# Mutations at the interface of a nanobody and an XRE family regulator

## Sequences and binding site

The target is an XRE family transcriptional regulator from Eubacteriales: MSLEKNIARFIKNRGIQLTVISRATGIPYMALYDTFFNEKKERQIRGKELIAVSDFLGINPKEFTDNSDGEGTREK

The starting binder is a nanobody (VHH): DVQLVESGGGLVQPGGSLRLSCAASGRSIRTDLVGWFRQAPGKAREFVVAIHGNYPINDAVSLEGRFTISRDNAKNTVYLQINSLRPEDTAVYYCASSRRVNDDTLYRPSAFDYWGQGTLVTVSS

The predicted pose of the binder on its target:
């Protein structure tokens, strides 16, 4: 599962709205939507966006690479 | 699941400053929404400021620039710096946390699942 899909699962499981992320980080809502939830586009997250989103979520993005469970890897 | 304990309240002169602490135990609050509320005598509990990750979440009160939220994840603690204190800031200050962030209720006490017991800030005349 891709980095973007793992982070999207974290966002969904926590009930975090993209509008909140967009307001906090300054990333346009549609960029977030196309990255995390638009299955047809599967937009790749940009490096600066990943930093900002990770800072907002309080996550370490390394824990959300392939083979993670969408809450960060603890049993890898 | 998480216990929150506020500290740092006390009696201060107008124009003074205080730093309030919200220490968490039981689990990490690194990925939680953490907020500060206050309740003056005879008033409803009101939102002051919150933080998610490293991003402050503000409203009209925090936009005056007198209230600054920060965190120290190594200590599992969130801080509220209050500057230029005024008598109308006299209140019990509460720390609260939630694992969820819902834009519709973000500024309401109902959005927060866990609460501290509060710390009293009194600003004398």
């Amino acid at each position: 599962m891709s980095l973007e899909k793992n982070i999207a699962r974290f966002i969904k499981n926590r009930g975090i709205q993209l509008t909140v992320i967009s307001r906090a980080t300054g990333i346009p809502y549609m960029a977030l939507y196309d990255t995390f939830f638009n299955e047809k586009k599967e937009r790749q997250i940009r490096g600066k966006e990943l930093i900002a989103v990770s800072d907002f979520l309080g996550i370490n993005p390394k824990e959300f690479t392939d083979n993670s469970d969408g809450e960060g890897t603890r049993e890898k | 699941d998480v216990q929150l304990v506020e500290s740092g309240g006390g009696l201060v002169q107008p124009g003074g400053s205080l730093r309030l602490s919200c220490a968490a135990s039981g689990r990490s609050i690194r990925t939680d929404l953490v907020g500060w509320f206050r309740q003056a005598p005879g008033k409803a509990r009101e939102f002051v400021v919150a933080i998610h990750g490293n991003y402050p979440i503000n409203d009209a009160v925090s936009l005056e620039g007198r209230f600054t939220i920060s965190r120290d994840n190594a200590k599992n603690t969130v801080y509220l710096q209050i500057n230029s204190l005024r008598p109308e800031d006299t209140a019990v200050y509460y720390c609260a946390s939630s694992r969820r962030v819902n834009d519709d209720t973000l500024y309401r006490p109902s959005a927060f699942d866990y609460w501290g017991q509060g710390t009293l800030v009194t600003v004398s005349s």

The site includes target residues Phe10, Arg14 to Thr25, and Asp55 to Asn60. Of the binder's three variable loops, CDR1 meets target Phe10, Arg14 and Gly58, CDR2 runs along target Asp55 to Leu57, and CDR3 covers target Ile16 to Arg23.

All structures and effects described here are predictions, and none rests on a binding measurement. Numbering is sequential along each chain and follows no antibody scheme. Every mutation is in the binder, and each design is made from and compared with the working design, the best one so far.

## CDR1 and CDR2 around target Asp55 to Gly58

Tyr55 to Gly in CDR2, with Asp104 to Thr in CDR3, gives a large predicted loss. Tyr55 lies against target Ala24, Thr25, Asp55 and Phe56, whereas Asp104 only grazes target Gln17. The variant has no reliable pose. Removal of the ring is the likelier cause, although the two mutations are not separated.

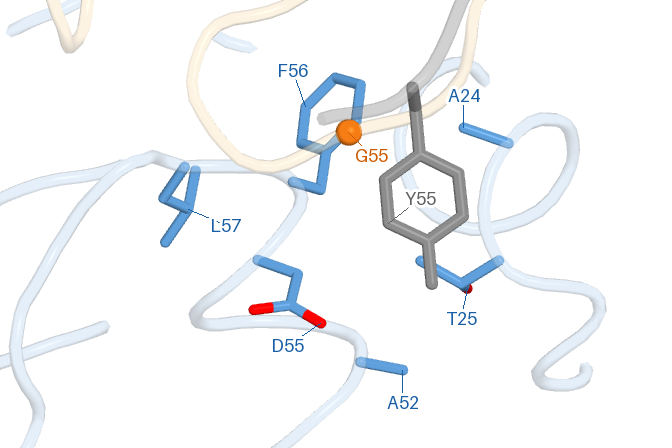
Tyr55 to Gly, laid onto the earlier pose near target Ala24, Thr25 and Phe56, with the old side chain gray, the new residue orange and target residues blue. Dashes in these pictures mark polar contacts in a single prediction; some don't hold up in repeat predictions, and the text doesn't count them.

Thr31 to Ile in CDR1 ranks far lower. Thr31 rests on target Phe10 and Gly58 and hydrogen-bonds to target Arg14 through both backbone and side chain. Isoleucine replaces the hydroxyl with a larger nonpolar group, and the binder can no longer be placed with confidence. The position probably needs small size, polarity or both.

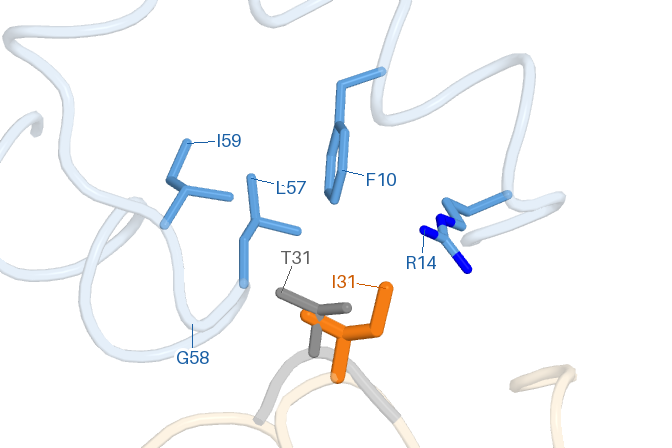
Thr31 to Ile beside target Phe10, Arg14 and Gly58.

Arg30 to Ser in CDR1 and His52 to Leu in CDR2 together make a much poorer predicted binder. Arg30 hydrogen-bonds to the backbone of target Gly58, and His52 to that of target Phe56. No dependable complex emerges, and either serine's short reach or leucine's lack of a polar group could be responsible.

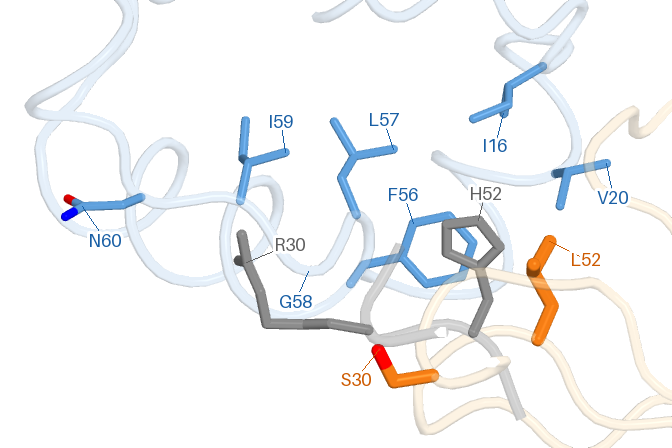
Arg30 to Ser and His52 to Leu near target Phe56, Leu57 and Gly58.

With Thr31 to Leu and, in CDR3, Val101 to Ile, predicted affinity is far lower. Val101 sits on the hydrophobic side chains of target Ile16 and Val20, while Thr31 offers its hydroxyl to target Arg14. Both replacements add bulk, and the new binding mode is uncertain. The outcome resembles that of Ile31, but Ile101 may also contribute.

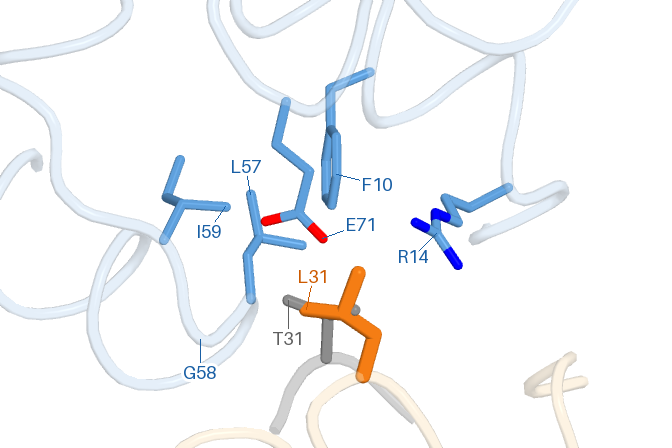
Thr31 to Leu among target Phe10, Arg14 and Gly58.

His52 to Trp with Tyr55 to Gln is predicted to be severely damaging. The original rings cover adjoining surfaces around target Phe56. Tryptophan may crowd the space by target Phe56 and Leu57, and glutamine lacks tyrosine's broad face, but there is no trustworthy pose against which to check either idea.

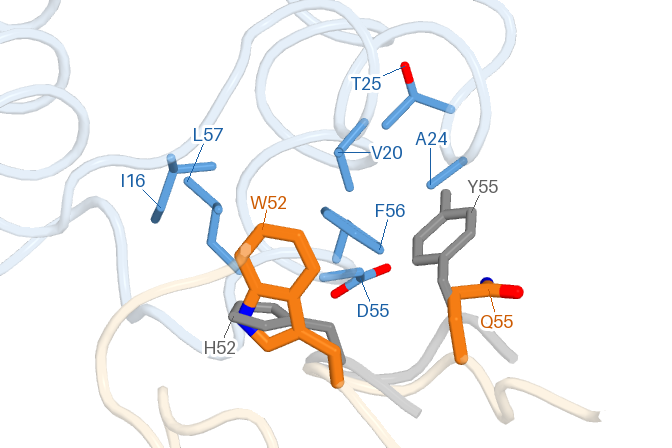
His52 to Trp and Tyr55 to Gln around target Ala24, Phe56 and Leu57.

A large predicted loss follows Gly53 to Asn with Tyr55 to Lys. Gly53 forms a backbone-to-backbone hydrogen bond with target Phe56, a close approach that an added side chain could hinder. Lysine also puts a flexible, charged chain where the ring lay. The variant's contacts remain unresolved.

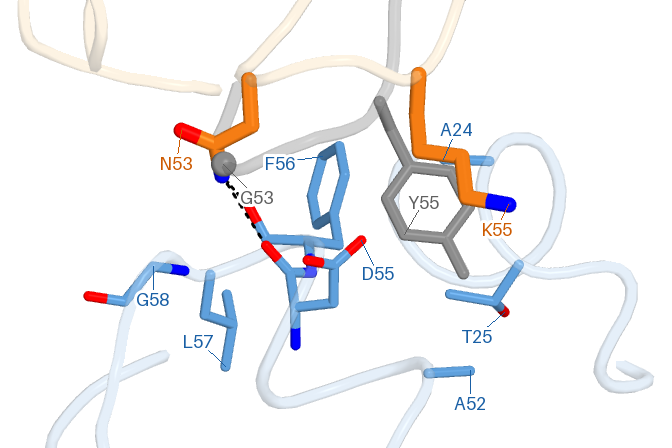
Gly53 to Asn and Tyr55 to Lys near target Thr25, Asp55 and Phe56.

The design combining His52 to Asn and Asn54 to Glu ranks far lower. Asparagine is polar but may be too short to reproduce the bond from His52 to target Phe56. Asn54 pairs its backbone with that of target Asp55, so glutamate could bring two negative charges together. Both explanations are tentative without a credible model of the complex.

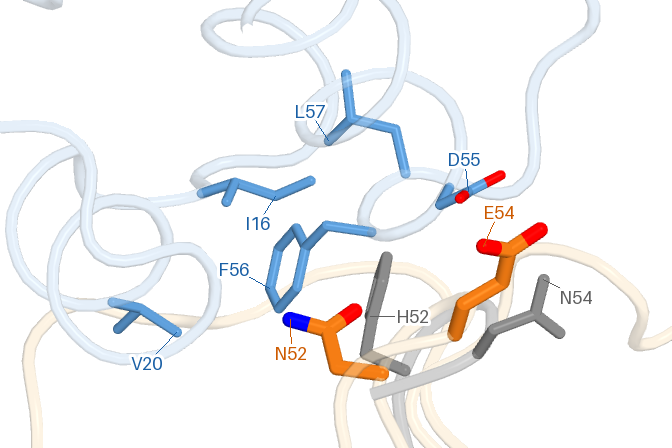
His52 to Asn and Asn54 to Glu, laid onto the earlier pose beside target Asp55, Phe56 and Leu57.

Tyr55 to Arg, paired with Arg99 to Lys in CDR3, lowers predicted affinity sharply. Arg99 only brushes target Arg14, and lysine retains its charge. Although the variant cannot be positioned reliably, the more plausible problem is that arginine substitutes poorly for the ring against target Ala24 and Phe56.

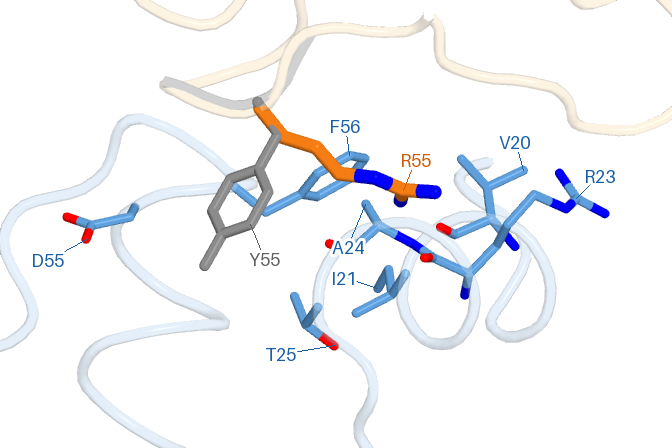
Tyr55 to Arg, laid onto the earlier pose near target Arg23, Ala24, Asp55 and Phe56.

His52 to Phe with Asn102 to Ser in CDR3 yields a far poorer predicted binder. Phenylalanine keeps a ring but cannot form the side-chain hydrogen bond to target Phe56. Asn102 bonds to target Gln17, a role serine could in principle fill. No clear pose is found, and the starting sequence remains the working design.

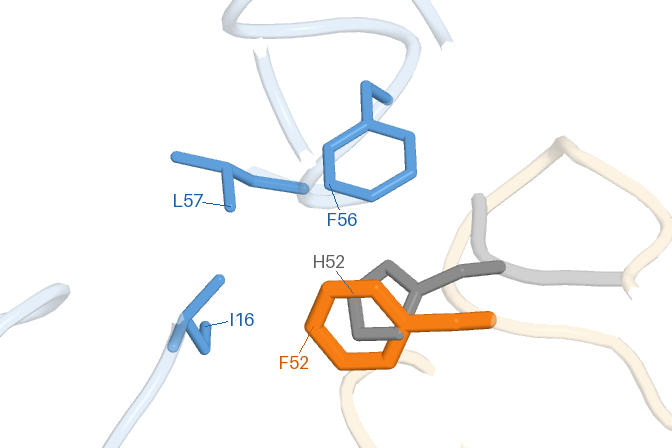
His52 to Phe beside target Ile16, Phe56 and Leu57.

## Side chains facing target Arg14 and Phe56

Thr31 to Ser, with Leu106 to Met in CDR3, gives a predicted gain, and both enter the working design. Ser31 gives up threonine's packing, keeps the backbone bond to target Arg14 and directs its hydroxyl to the backbone of target Gly58. Binder Asp32 gains a salt bridge with target Arg14. Met106 lightly touches target Arg23, whereas leucine had no persistent contact. The rearranged polar contacts may explain the gain, but neither mutation is tested alone.

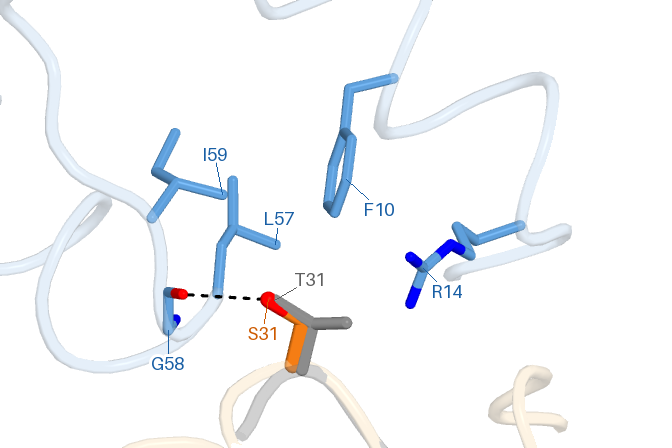
Thr31 to Ser near target Phe10, Arg14 and Gly58.

Arg100 to Asp in CDR3 ranks lower and is not kept. Arg100 lies against target Arg14, while the shorter aspartate only skims target Arg14 and Gly15. Binder Val101 gains backbone bonds to target Gly15 and Gln17, yet the lost packing appears to outweigh both these and the complementary charge.

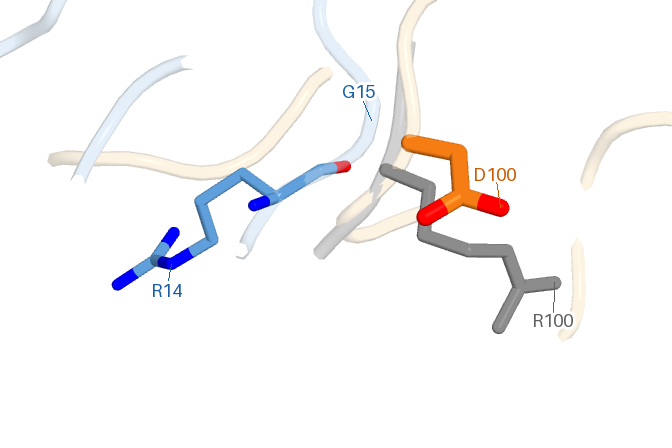
Arg100 to Asp beside target Arg14 and Gly15.

His52 to Gln produces a large predicted gain and is carried forward. Glutamine preserves both the packing against target Phe56 and the hydrogen bond to its backbone, but loses contact with target Leu57. Elsewhere, binder Val101 gains a backbone bond to target Gln17, and Met106 settles against target Val20. A flexible donor with about histidine's reach may let CDR2 and CDR3 seat better together.

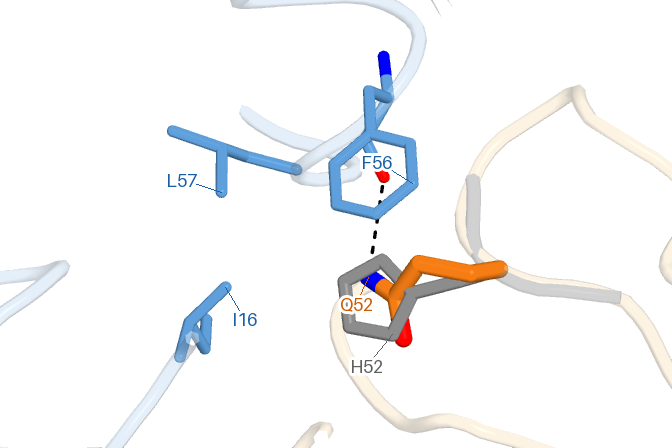
His52 to Gln near target Ile16, Phe56 and Leu57.

## CDR3 and the surrounding interface

Asn102 to Ser, now alone, leaves predicted affinity about the same and is not adopted. In this working design Asn102 makes only glancing contact with target Gln17 and Val20. Serine hydrogen-bonds to target Gln17 without evident benefit. This points to Phe52 as the cause of the earlier paired loss, although the background differs.

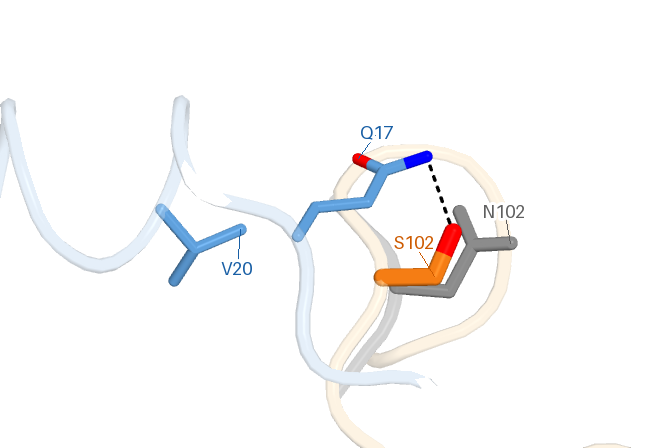
Asn102 to Ser beside target Gln17 and Val20.

Ser28 to Arg in CDR1 is predicted to be tolerated, with no clear change in rank, and the working design stands. Neither residue holds a lasting contact with the target, so the added charge apparently has no stable partner.

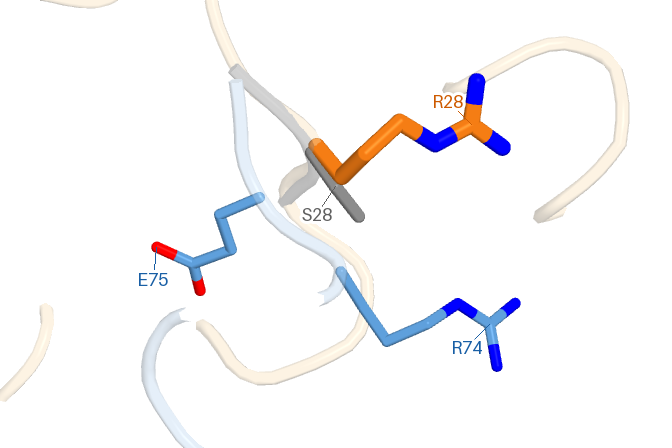
Ser28 to Arg, shown with target Arg74 and Glu75.

Tyr55 to Arg with Arg99 to Gly ranks far lower. At this stage Arg99 forms a salt bridge with target Glu71 but also lies near the like charge of target Arg14. Glycine removes that side chain, Arg55 replaces the ring against target Phe56, and no convincing pose results. Every design lacking Tyr55 fares this way, which implicates the ring, although each carries a second mutation.

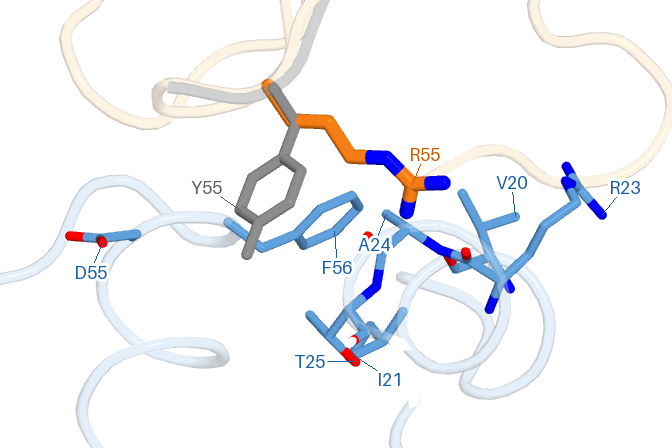
Tyr55 to Arg, laid onto the earlier pose among target Ala24, Thr25, Asp55 and Phe56.

Ser28 to Gly makes no appreciable difference to the ranking, so serine stays. Glycine also has no regular target contact, consistent with a position that contributes little to the interface.

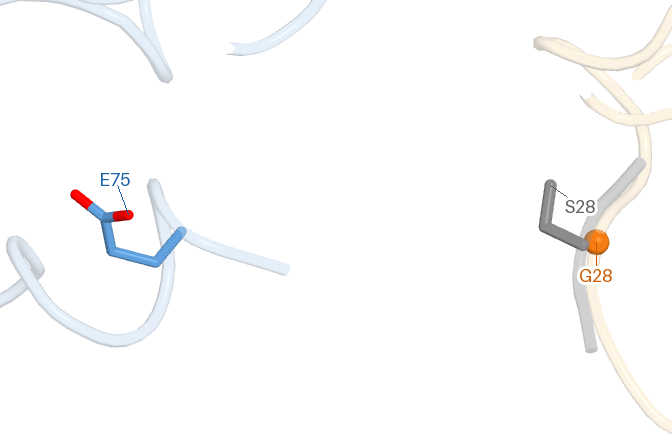
Ser28 to Gly, shown with target Glu75.

With Asn102 to Asp, predicted affinity is essentially unchanged, and asparagine is retained. Aspartate turns a marginal contact with target Gln17 into a hydrogen bond, and binder Val101 gains a backbone bond to target Gly15. As with serine, the new bonding may do little more than replace bonds to water.

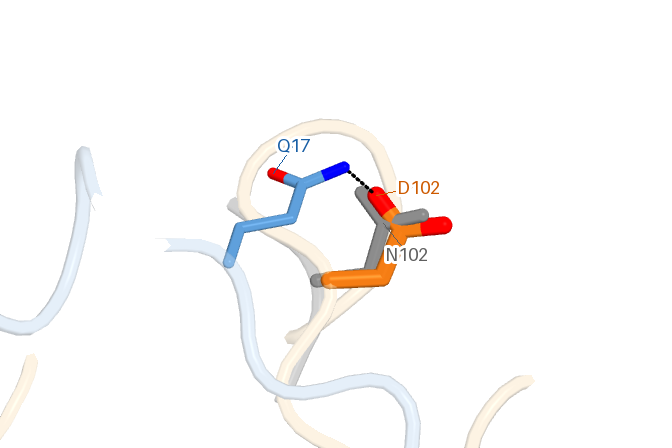
Asn102 to Asp beside target Gln17.

Arg99 to Ile and Ala111 to Gly, both in CDR3, make a better predicted binder that becomes the working design. Ile99 gives up the salt bridge to target Glu71 but packs against target Arg14 without charge repulsion, and binder Val101 gains the backbone bond to target Gly15. Position 111 has no sustained target contact before or after. Ile99 is the likelier contributor, though glycine could act through loop flexibility.

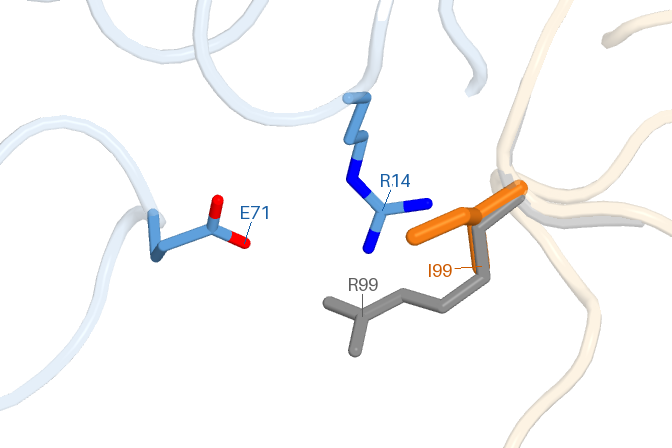
Arg99 to Ile near target Arg14 and Glu71.

Arg100 to Trp is predicted to be strongly damaging and is not kept. Arg100 now contacts target Arg14 and Gly15 only lightly. Tryptophan presses against both, and binder Val101 loses its backbone bond to target Gly15, suggesting that the bulky ring shifts the loop. That bond cannot be the whole explanation at this position, since the Asp100 design gains it and still ranks lower.

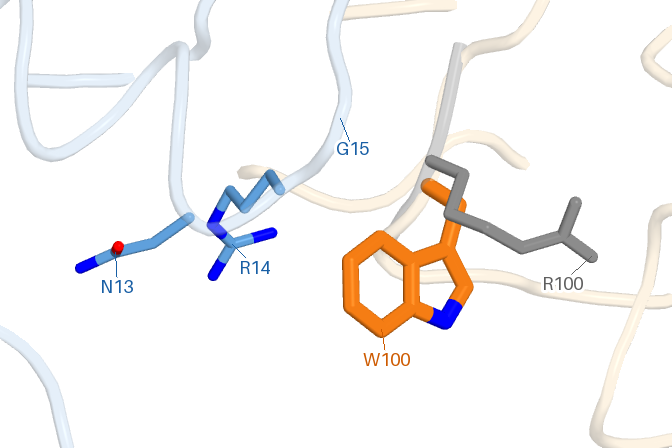
Arg100 to Trp beside target Asn13, Arg14 and Gly15.

## The whole interface

The best design carries Thr31 to Ser, His52 to Gln, Arg99 to Ile, Leu106 to Met and Ala111 to Gly. It ranks far higher than the start, and its interface is predicted with confidence.

Its sequence is: DVQLVESGGGLVQPGGSLRLSCAASGRSIRSDLVGWFRQAPGKAREFVVAIQGNYPINDAVSLEGRFTISRDNAKNTVYLQINSLRPEDTAVYYCASSIRVNDDTMYRPSGFDYWGQGTLVTVSS

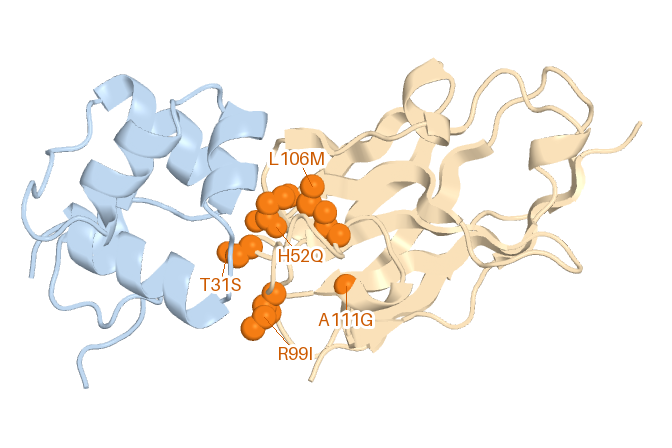
The final complex, with the target pale blue, the binder pale orange and side chains that differ from the start as orange spheres.

The predictions favor a binder that hydrogen-bonds to the target backbone from Asp55 to Gly58, using the side chains of Arg30, Ser31 and Gln52 and the backbone of Gly53 and Asn54. They prefer a small hydroxyl-bearing residue at binder position 31, glutamine at 52, and the tyrosine ring at 55 against target Ala24, Thr25 and Phe56.

Around target Arg14, the favored arrangement is an acid at binder position 32, a nonpolar side chain at 99 and arginine retained at 100. Binder Val101 bonds through its backbone to target Gly15 and Gln17 and, with Met106, covers target Val20, while binder Asp103 pairs with target Arg23.

The predictions argue against larger hydrophobic residues at binder position 31 and against aspartate or tryptophan at 100. On the evidence of paired mutations, they also disfavor replacing Tyr55 or placing leucine, phenylalanine, tryptophan or asparagine at 52. Binder positions 28 and 102 tolerate the substitutions tried but offer no predicted gain.